Biochemist: The target is a MerR family transcriptional regulator from Aquirhabdus, possibly just one domain. Its site is mostly helical, with hydrophobic side chains bordered by charged ones. We start from a 94-residue minibinder.

Target: MNISELARVTQTTTDTIRYYEKQGLLGTPKRQDNGYRFYKDDDVRHVKFIRSSQTLGFSLSEIKDIMPDVLDGKFGRMEIEKRLAAKIDQIDQKITALYAMRKELTDTFSVLTCPVDTSLSIAAVTR

Starting binder: DGDGIDLWMDVREDMMRNLVRRVYRNAREYLREYRRYVERNGFDPRLYGLLREFFRAAFEVIDIQVEAFGEDDEIRRIRRRLERLYREFERIRR

Folding the sequences together gives this model.
């Protein structure tokens, strides 16, 4: 597929794809006999991975650092979960008001009428 | 196949989906407790403001899930349910 089709199926722009290539996150695309860039299904998967990583708050530098481990394919689900736990916690901390609000709401409701309800604890939510 | 991209994507999506589910459960619990509080103690603007910010943050978590992984039937259902809870919350005044 060409660069425009890759941008379309990954819901991004051709400028973004060229930027990923420049940053070394995508391999250099092969060129067809007519000189146009040619992209494969693996390029779709790679672009989708990079974009979702950025949405979750990974920097491009962080994505470059983890990409060899991702492409190596040697980690099982549990090892991947351990490696991602800090970033998921950072997403929860990005909504720090949510965490502080949960603690304050829990303290307020517990003081009023109810025994401590551990189902409302932030630790239970973030695990 | 020779890489882990699909597994890393699946694990990340599962972890975020679990966060979305927990945030929704917390919204239900907080709304129930807020209703009880207002019935017993009357309207409290500080508590209203805190819960309003919790709902805003809950919608933001869903938005992150949708932007990163797209919206399937479960996430769409949770969003609609959260919207209903928010409307119920807004009706609990004085």
């Amino acid at each position: 597929m060409n660069i425009s089709e890759l941008a379309r199926v990954t819901q991004t722009t051709t400028d973004t794809i060229r930027y990923y290539e420049k940053q070394g996150l995508l391999g250099t695309p092969k060129r067809q006999d007519n000189g146009y860039r040619f992209y494969k299904d693996d390029d779709v998967r790679h672009v989708k991975f990079i974009r979702s990583s950025q949405t979750l708050g990974f920097s491009l530098s962080e994505i470059k650092d983890i990409m060899p481990d991702v492409l190596d394919g040697k980690f099982g689900r549990m090892e991947i979960e351990k490696r991602l736990a800090a970033k998921i916690d950072q997403i929860d901390q990005k909504i720090t008001a949510l965490y502080a609000m949960r603690k304050e709401l829990t303290d307020t409701f517990s003081v009023l009428t109810c025994p401590v309800d551990t189902s409302l604890s932030i630790a239970a939510v973030t695990r | 196949d020779g890489d882990g991209i699909d597994l890393w994507m699946d694990v990340r999506e599962d972890m975020m989906r679990n966060l979305v589910r927990r945030v929704y459960r917390n919204a239900r619990e907080y709304l129930r407790e807020y209703r009880r509080y207002v019935e017993r103690n009357g309207f409290d603007p500080r508590l209203y403001g805190l819960l309003r910010e919790f709902f805003r943050a809950a919608f933001e978590v869903i938005d992150i899930q949708v932007e990163a992984f797209g919206e399937d039937d479960e996430i769409r259902r949770i969003r609609r349910r959260l919207e209903r809870l928010y409307r119920e919350f807004e009706r609990i005044r004085r």

Structural biologist: Every structure and binding outcome here is computed, not measured.

Biochemist: Binder M15 touches target E81, L84 and I88, N26 grazes R102, and E33 meets F109. How does M15L/N26E/E33D change binding?

Structural biologist: It erodes predicted binding. No reliable pose emerges, so the cause is unclear.

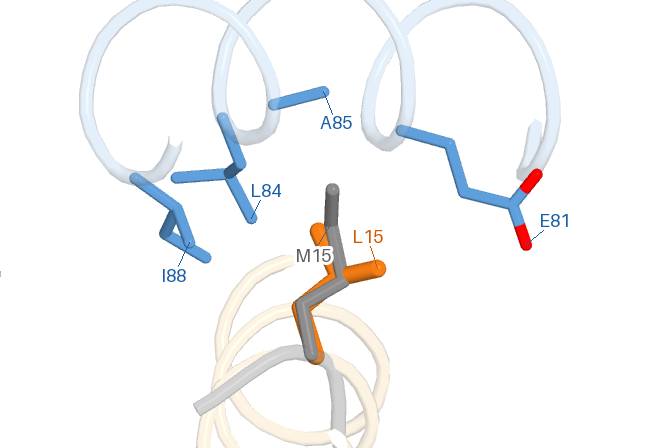
M15L near target E81, L84 and I88, with the old side chain gray, the new orange and the target blue. Only one of the repeated predictions is pictured each time, with dashes for its possible hydrogen bonds; the text follows the consensus of the predictions, so the two can differ.

Biochemist: Binder V11 contacts target R77, I80 and E81, and E67 meets T55. Does V11W/N26W/E67N hold on differently?

Structural biologist: Yes, its predicted hold is far weaker, and the placement is uncertain. Tryptophan may be too bulky at 11.

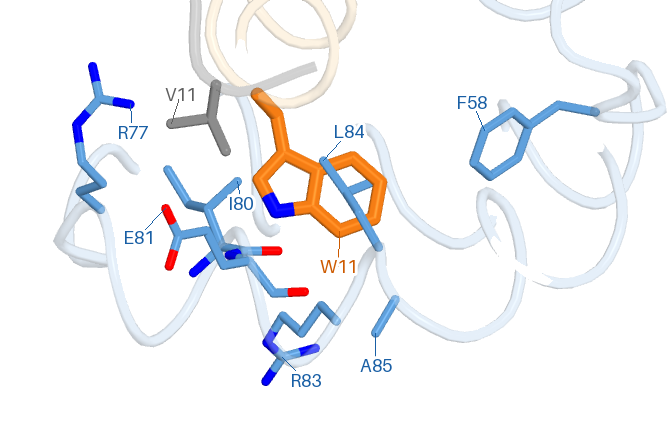
V11W, overlaid on the earlier pose, near target R77, I80 and L84.

Biochemist: Binder G4 makes a backbone hydrogen bond with target V70, and E53 touches M101. Is G4T/V11T/E53M better or worse?

Structural biologist: Far worse in prediction, without a dependable pose. Threonine's hydroxyl may suit target I80 poorly, though that is conjecture.

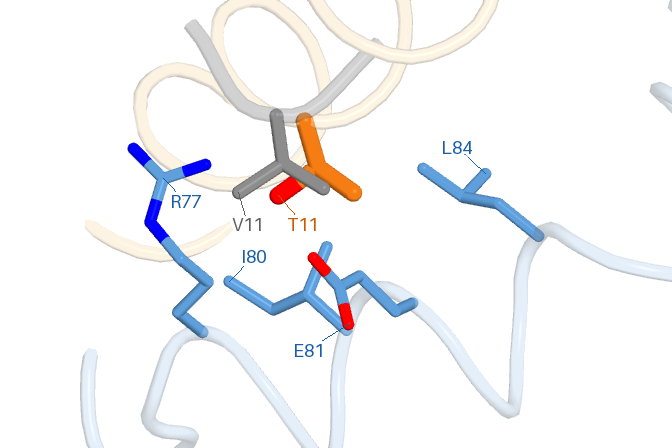
V11T, overlaid on the earlier pose, near target R77, I80 and E81.

Biochemist: Binder D3 pairs with target R45 and touches L71, while M9 meets F49 and S52. Does D3V/M9L/E67R bind more poorly?

Structural biologist: Yes, it is predicted to. Valine loses the salt bridge, leucine keeps only target F49, and arginine just brushes T55. Binder G4's hydrogen bond also goes, and these losses probably add up.

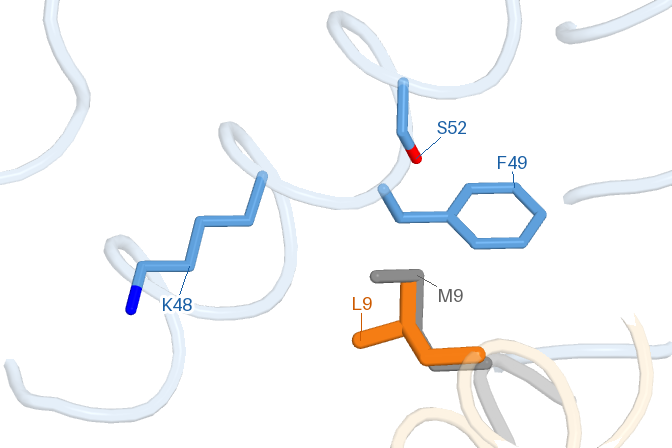
M9L beside target K48, F49 and S52.

Biochemist: Binder I5 touches target R45, H46, F49, V70 and L71. R12 meets F49, L56 and L84, hydrogen bonding to S52 and S53. What does I5D/R12L/M15L do?

Structural biologist: Predicted binding falls sharply, with no trustworthy pose. Burying aspartate against that largely hydrophobic patch could be costly.

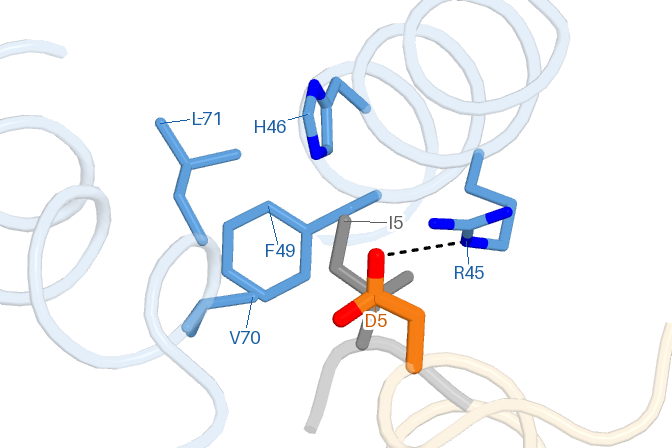
I5D near target F49, V70 and L71.

Biochemist: Binder W8 lies against target V70, F75, I80, R83 and L84. Does W8F/V11I/R12M change the hold?

Structural biologist: Yes, it is predicted to hold better, and becomes the working design. Phenylalanine trades target R83 for F49 and I66, isoleucine trades E81 for L84, and methionine touches S52, L56 and L84. Better hydrophobic packing apparently outweighs the lost hydrogen bonds and binder D14's lost salt bridge with target R77.

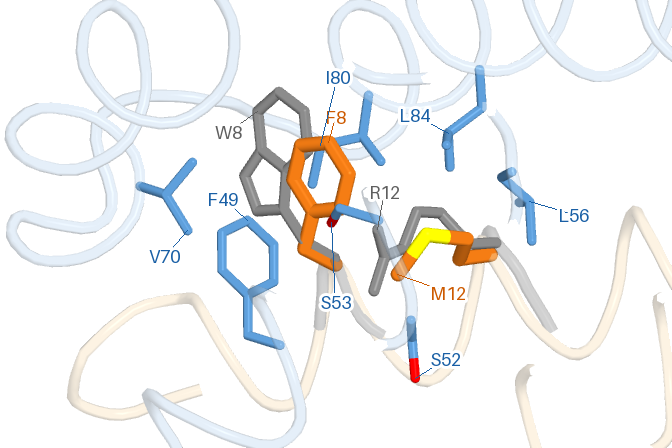
W8F and R12M among target F49, L56, I80 and L84.

Biochemist: Binder F8 now fills that pocket, M15 also reaches target A85, and R46 pairs with E104. Would you order F8L/M15I/R46I?

Structural biologist: No, predicted binding drops steeply. The pose shifts, leucine loses target I66, F75 and L84, I15 keeps only I88, and the E104 salt bridge disappears. An underfilled pocket probably contributes.

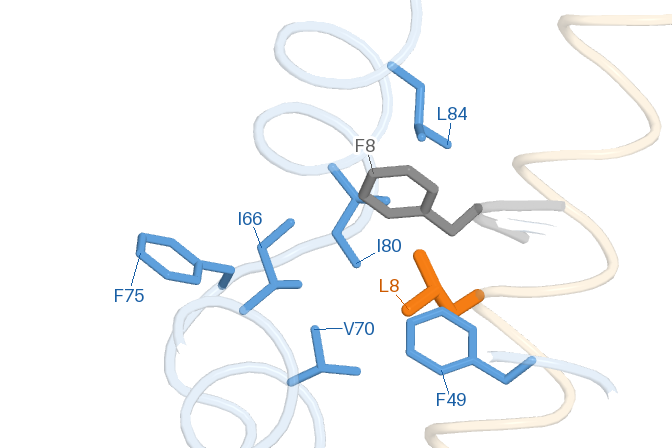
F8L among target F49, I66, F75 and L84.

Biochemist: Binder L19 touches target I88 and D92, and A57 meets I95 and L98. Is M15E/L19Q/A57D weaker than the working design?

Structural biologist: No, predicted binding is comparable, so the working design stays. In a shifted pose, glutamate approaches the like-charged target E81 and aspartate skims K94 and L98. Glutamine's new hydrogen bond to D92 may compensate.

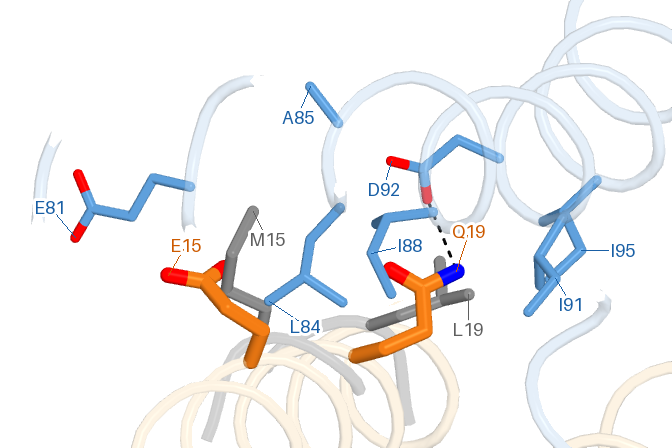
M15E and L19Q near target E81, I88 and D92.

Biochemist: Binder E29 touches target V125, and E33 still meets F109. With F8 in its pocket, what is the effect of F8Q/E29L/E33D?

Structural biologist: It badly erodes predicted binding. Glutamine retains only target F49 and I80, leucine grazes R102, and aspartate finds no steady partner. A polar amide probably suits this greasy pocket poorly.

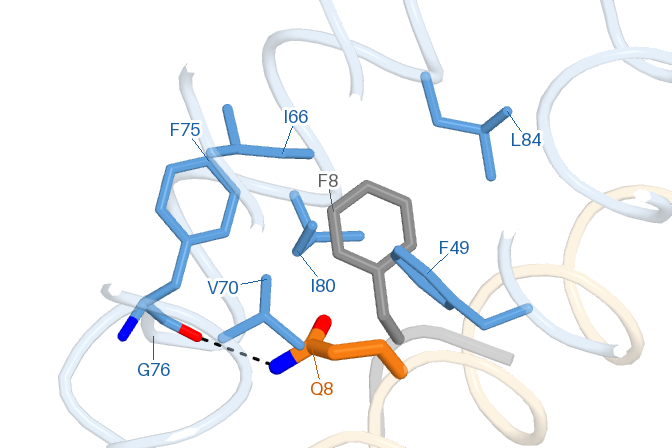
F8Q among target F49, F75 and I80.

Biochemist: Binder I5 meets target H46, F49 and L71, Y34 grazes F109, and L50 touches M101, E104 and L105. Does I5S/Y34R/L50F hold differently?

Structural biologist: Not really, by prediction, and it isn't kept. The pose moves, serine keeps only target F49, and arginine has no steady contact. Phenylalanine spans L98, M101, R102 and L105, perhaps offsetting the losses.

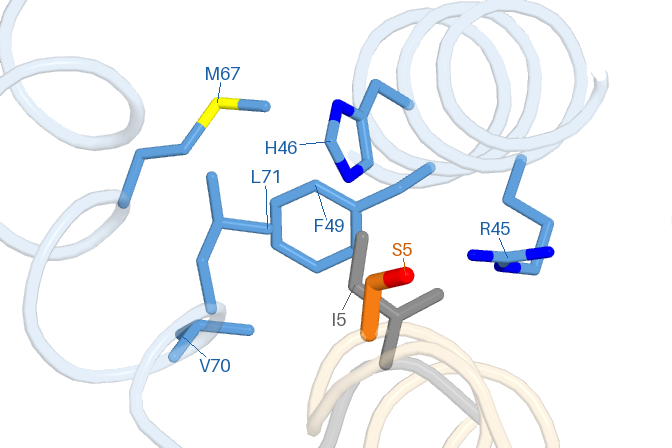
I5S near target H46, F49 and L71.

Biochemist: Binder I11 touches target R77, I80 and L84, E53 brushes L98 and M101, and A57 meets I95 and L98. Better or worse with I11F/E53R/A57I?

Structural biologist: Much worse, the prediction says. Phenylalanine meets target E81 and L84 but leaves R77 and I80, while arginine touches L98 and isoleucine only I95. The larger side chains may push the binder into its shifted pose.

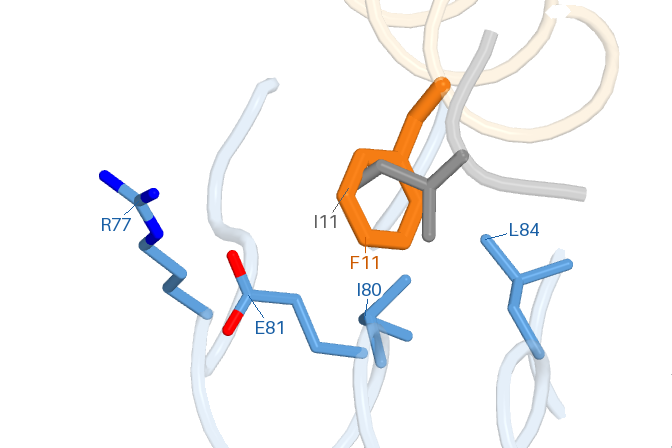
I11F near target R77, I80, E81 and L84.

Biochemist: Binder L7 touches target I80, as does I11, and M9 meets K48, F49 and S52. Does L7D/M9L/I11A bind more poorly?

Structural biologist: Yes, modelled binding declines. Aspartate hardly reaches target I80, leucine keeps only F49, and alanine loses L84. Thinner packing is the likely reason.

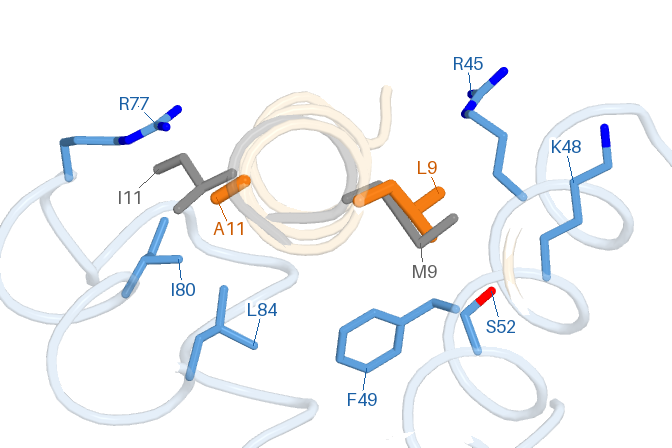
M9L and I11A near target F49, I80 and L84.

Biochemist: Binder Y30 touches target R102 and L105, hydrogen bonding to T106 and R102's backbone. E33 meets F109, and E67 meets T55. How does Y30Q/E33D/E67K affect binding?

Structural biologist: It greatly boosts predicted binding and becomes the working design. The pose shifts: glutamine touches target Y99 and hydrogen bonds to R102, aspartate forms a salt bridge with R102, and lysine stays on T55. Binder L19, V23 and N26 gain target I91, I95 and Y99, respectively. E33D also appears in two weaker variants, so the benefit probably depends on the combination.

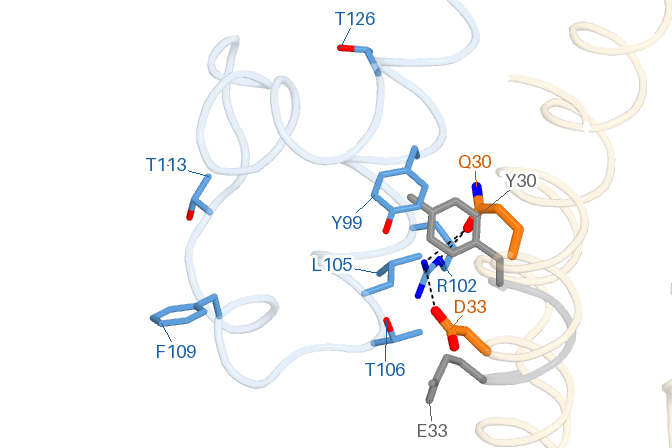
Y30Q and E33D near target Y99 and R102.

Biochemist: Binder D1 has no steady partner, L50 now touches target M101, R102 and L105, and A57 meets K94 and I95. Does D1E/L50Y/A57V alter the hold?

Structural biologist: Yes, it loosens in the prediction. Glutamate stays unengaged, valine adds target L98, and tyrosine trades M101 and L105 for L98. Binder Q30, Y37 and L47 each lose a contact, suggesting disturbed packing nearby.

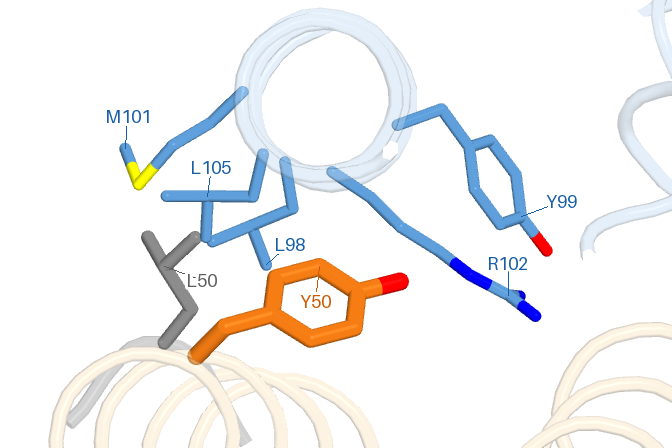
L50Y near target L98, M101, R102 and L105.

Biochemist: Binder M9 still meets target K48, F49 and S52, and L51 joins L50 against R102. Is M9F/L50I/L51M better or worse?

Structural biologist: Neither; it is predicted to be about the same and isn't adopted. Phenylalanine keeps target K48 and F49, isoleucine adds L98, and methionine retains R102. These hydrophobic swaps seem to preserve the fit.

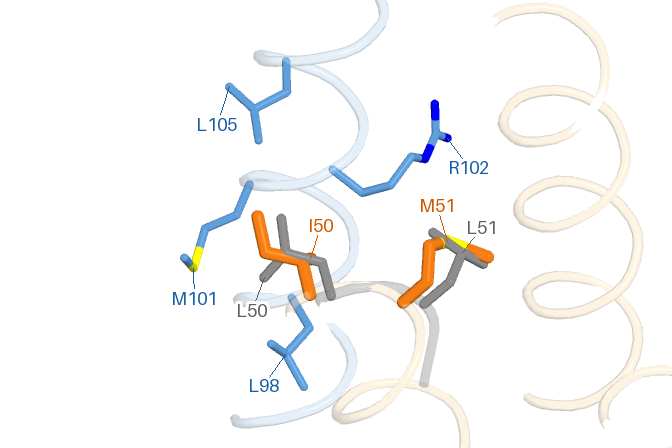
L50I and L51M near target L98, R102 and L105.

Biochemist: Binder A68 touches target S52 and T55, with a backbone hydrogen bond to S52. F8 and I11 share I80 and L84. Is F8V/I11L/A68S weaker?

Structural biologist: Yes, predicted binding drops. Valine keeps only target F49, V70 and I80, and leucine only I80. Serine retains the hydrogen bond but loses T55. Again, the pocket looks underfilled.

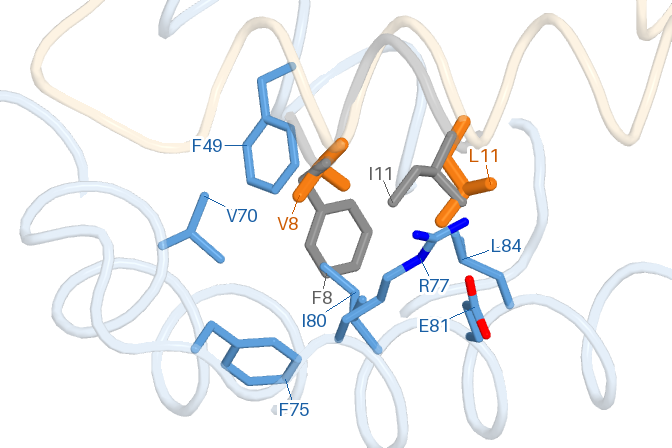
F8V and I11L near target F49, I80 and L84.

Biochemist: Binder D1 is free, F8 occupies the pocket, and M12 touches target S52, L56 and L84. What does D1G/F8W/M12R do?

Structural biologist: It erodes predicted binding. Glycine grazes target R45, tryptophan adds R83, and arginine regains F49 and its hydrogen bonds, though binder A68 loses its bond to target S52. The contacts alone don't explain the decline; burying arginine's charge may be costly.

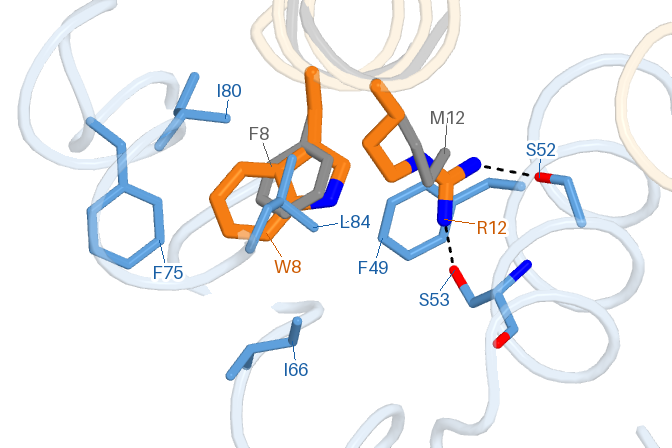
F8W and M12R among target F49, S52, S53 and L84.

Biochemist: Which design is best overall?

Structural biologist: The one carrying W8F/V11I/R12M/Y30Q/E33D/E67K. Its modelled interface is confident, and its predicted binding far exceeds the starting binder's.

Final binder: DGDGIDLFMDIMEDMMRNLVRRVYRNAREQLRDYRRYVERNGFDPRLYGLLREFFRAAFEVIDIQVKAFGEDDEIRRIRRRLERLYREFERIRR

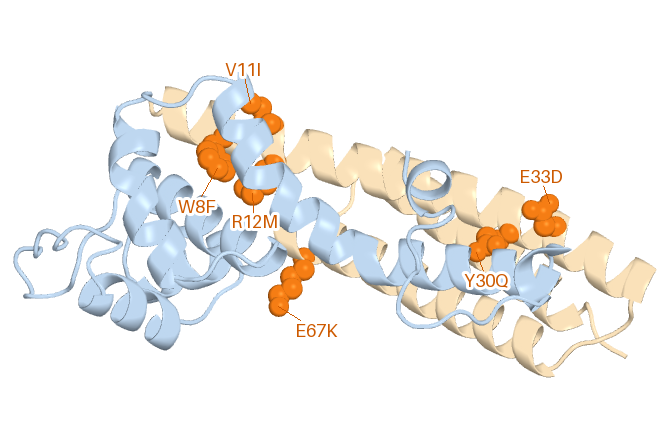
The whole final complex, with the target pale blue, the binder pale orange and side chains that differ from the start as orange spheres.

Biochemist: What does this target want from a binder?

Structural biologist: The predictions favor a hydrophobic core on the binder's first helix: phenylalanine at 8 against target F49, I66, V70, F75, I80 and L84, isoleucine at 11 against I80 and L84, and methionine at 12 against L56 and L84. Farther along, they favor glutamine at 30 with aspartate at 33, offering target R102 a hydrogen bond and an opposite charge. On the second helix, leucine or isoleucine at binder position 50 covers target M101 and L105.

They disfavor smaller or polar side chains at binder position 8, aromatics or alanine at 11, and aspartate at 5 or 7. Since mutations always come in threes, these preferences are inferred from combinations, and no single mutation's effect is isolated.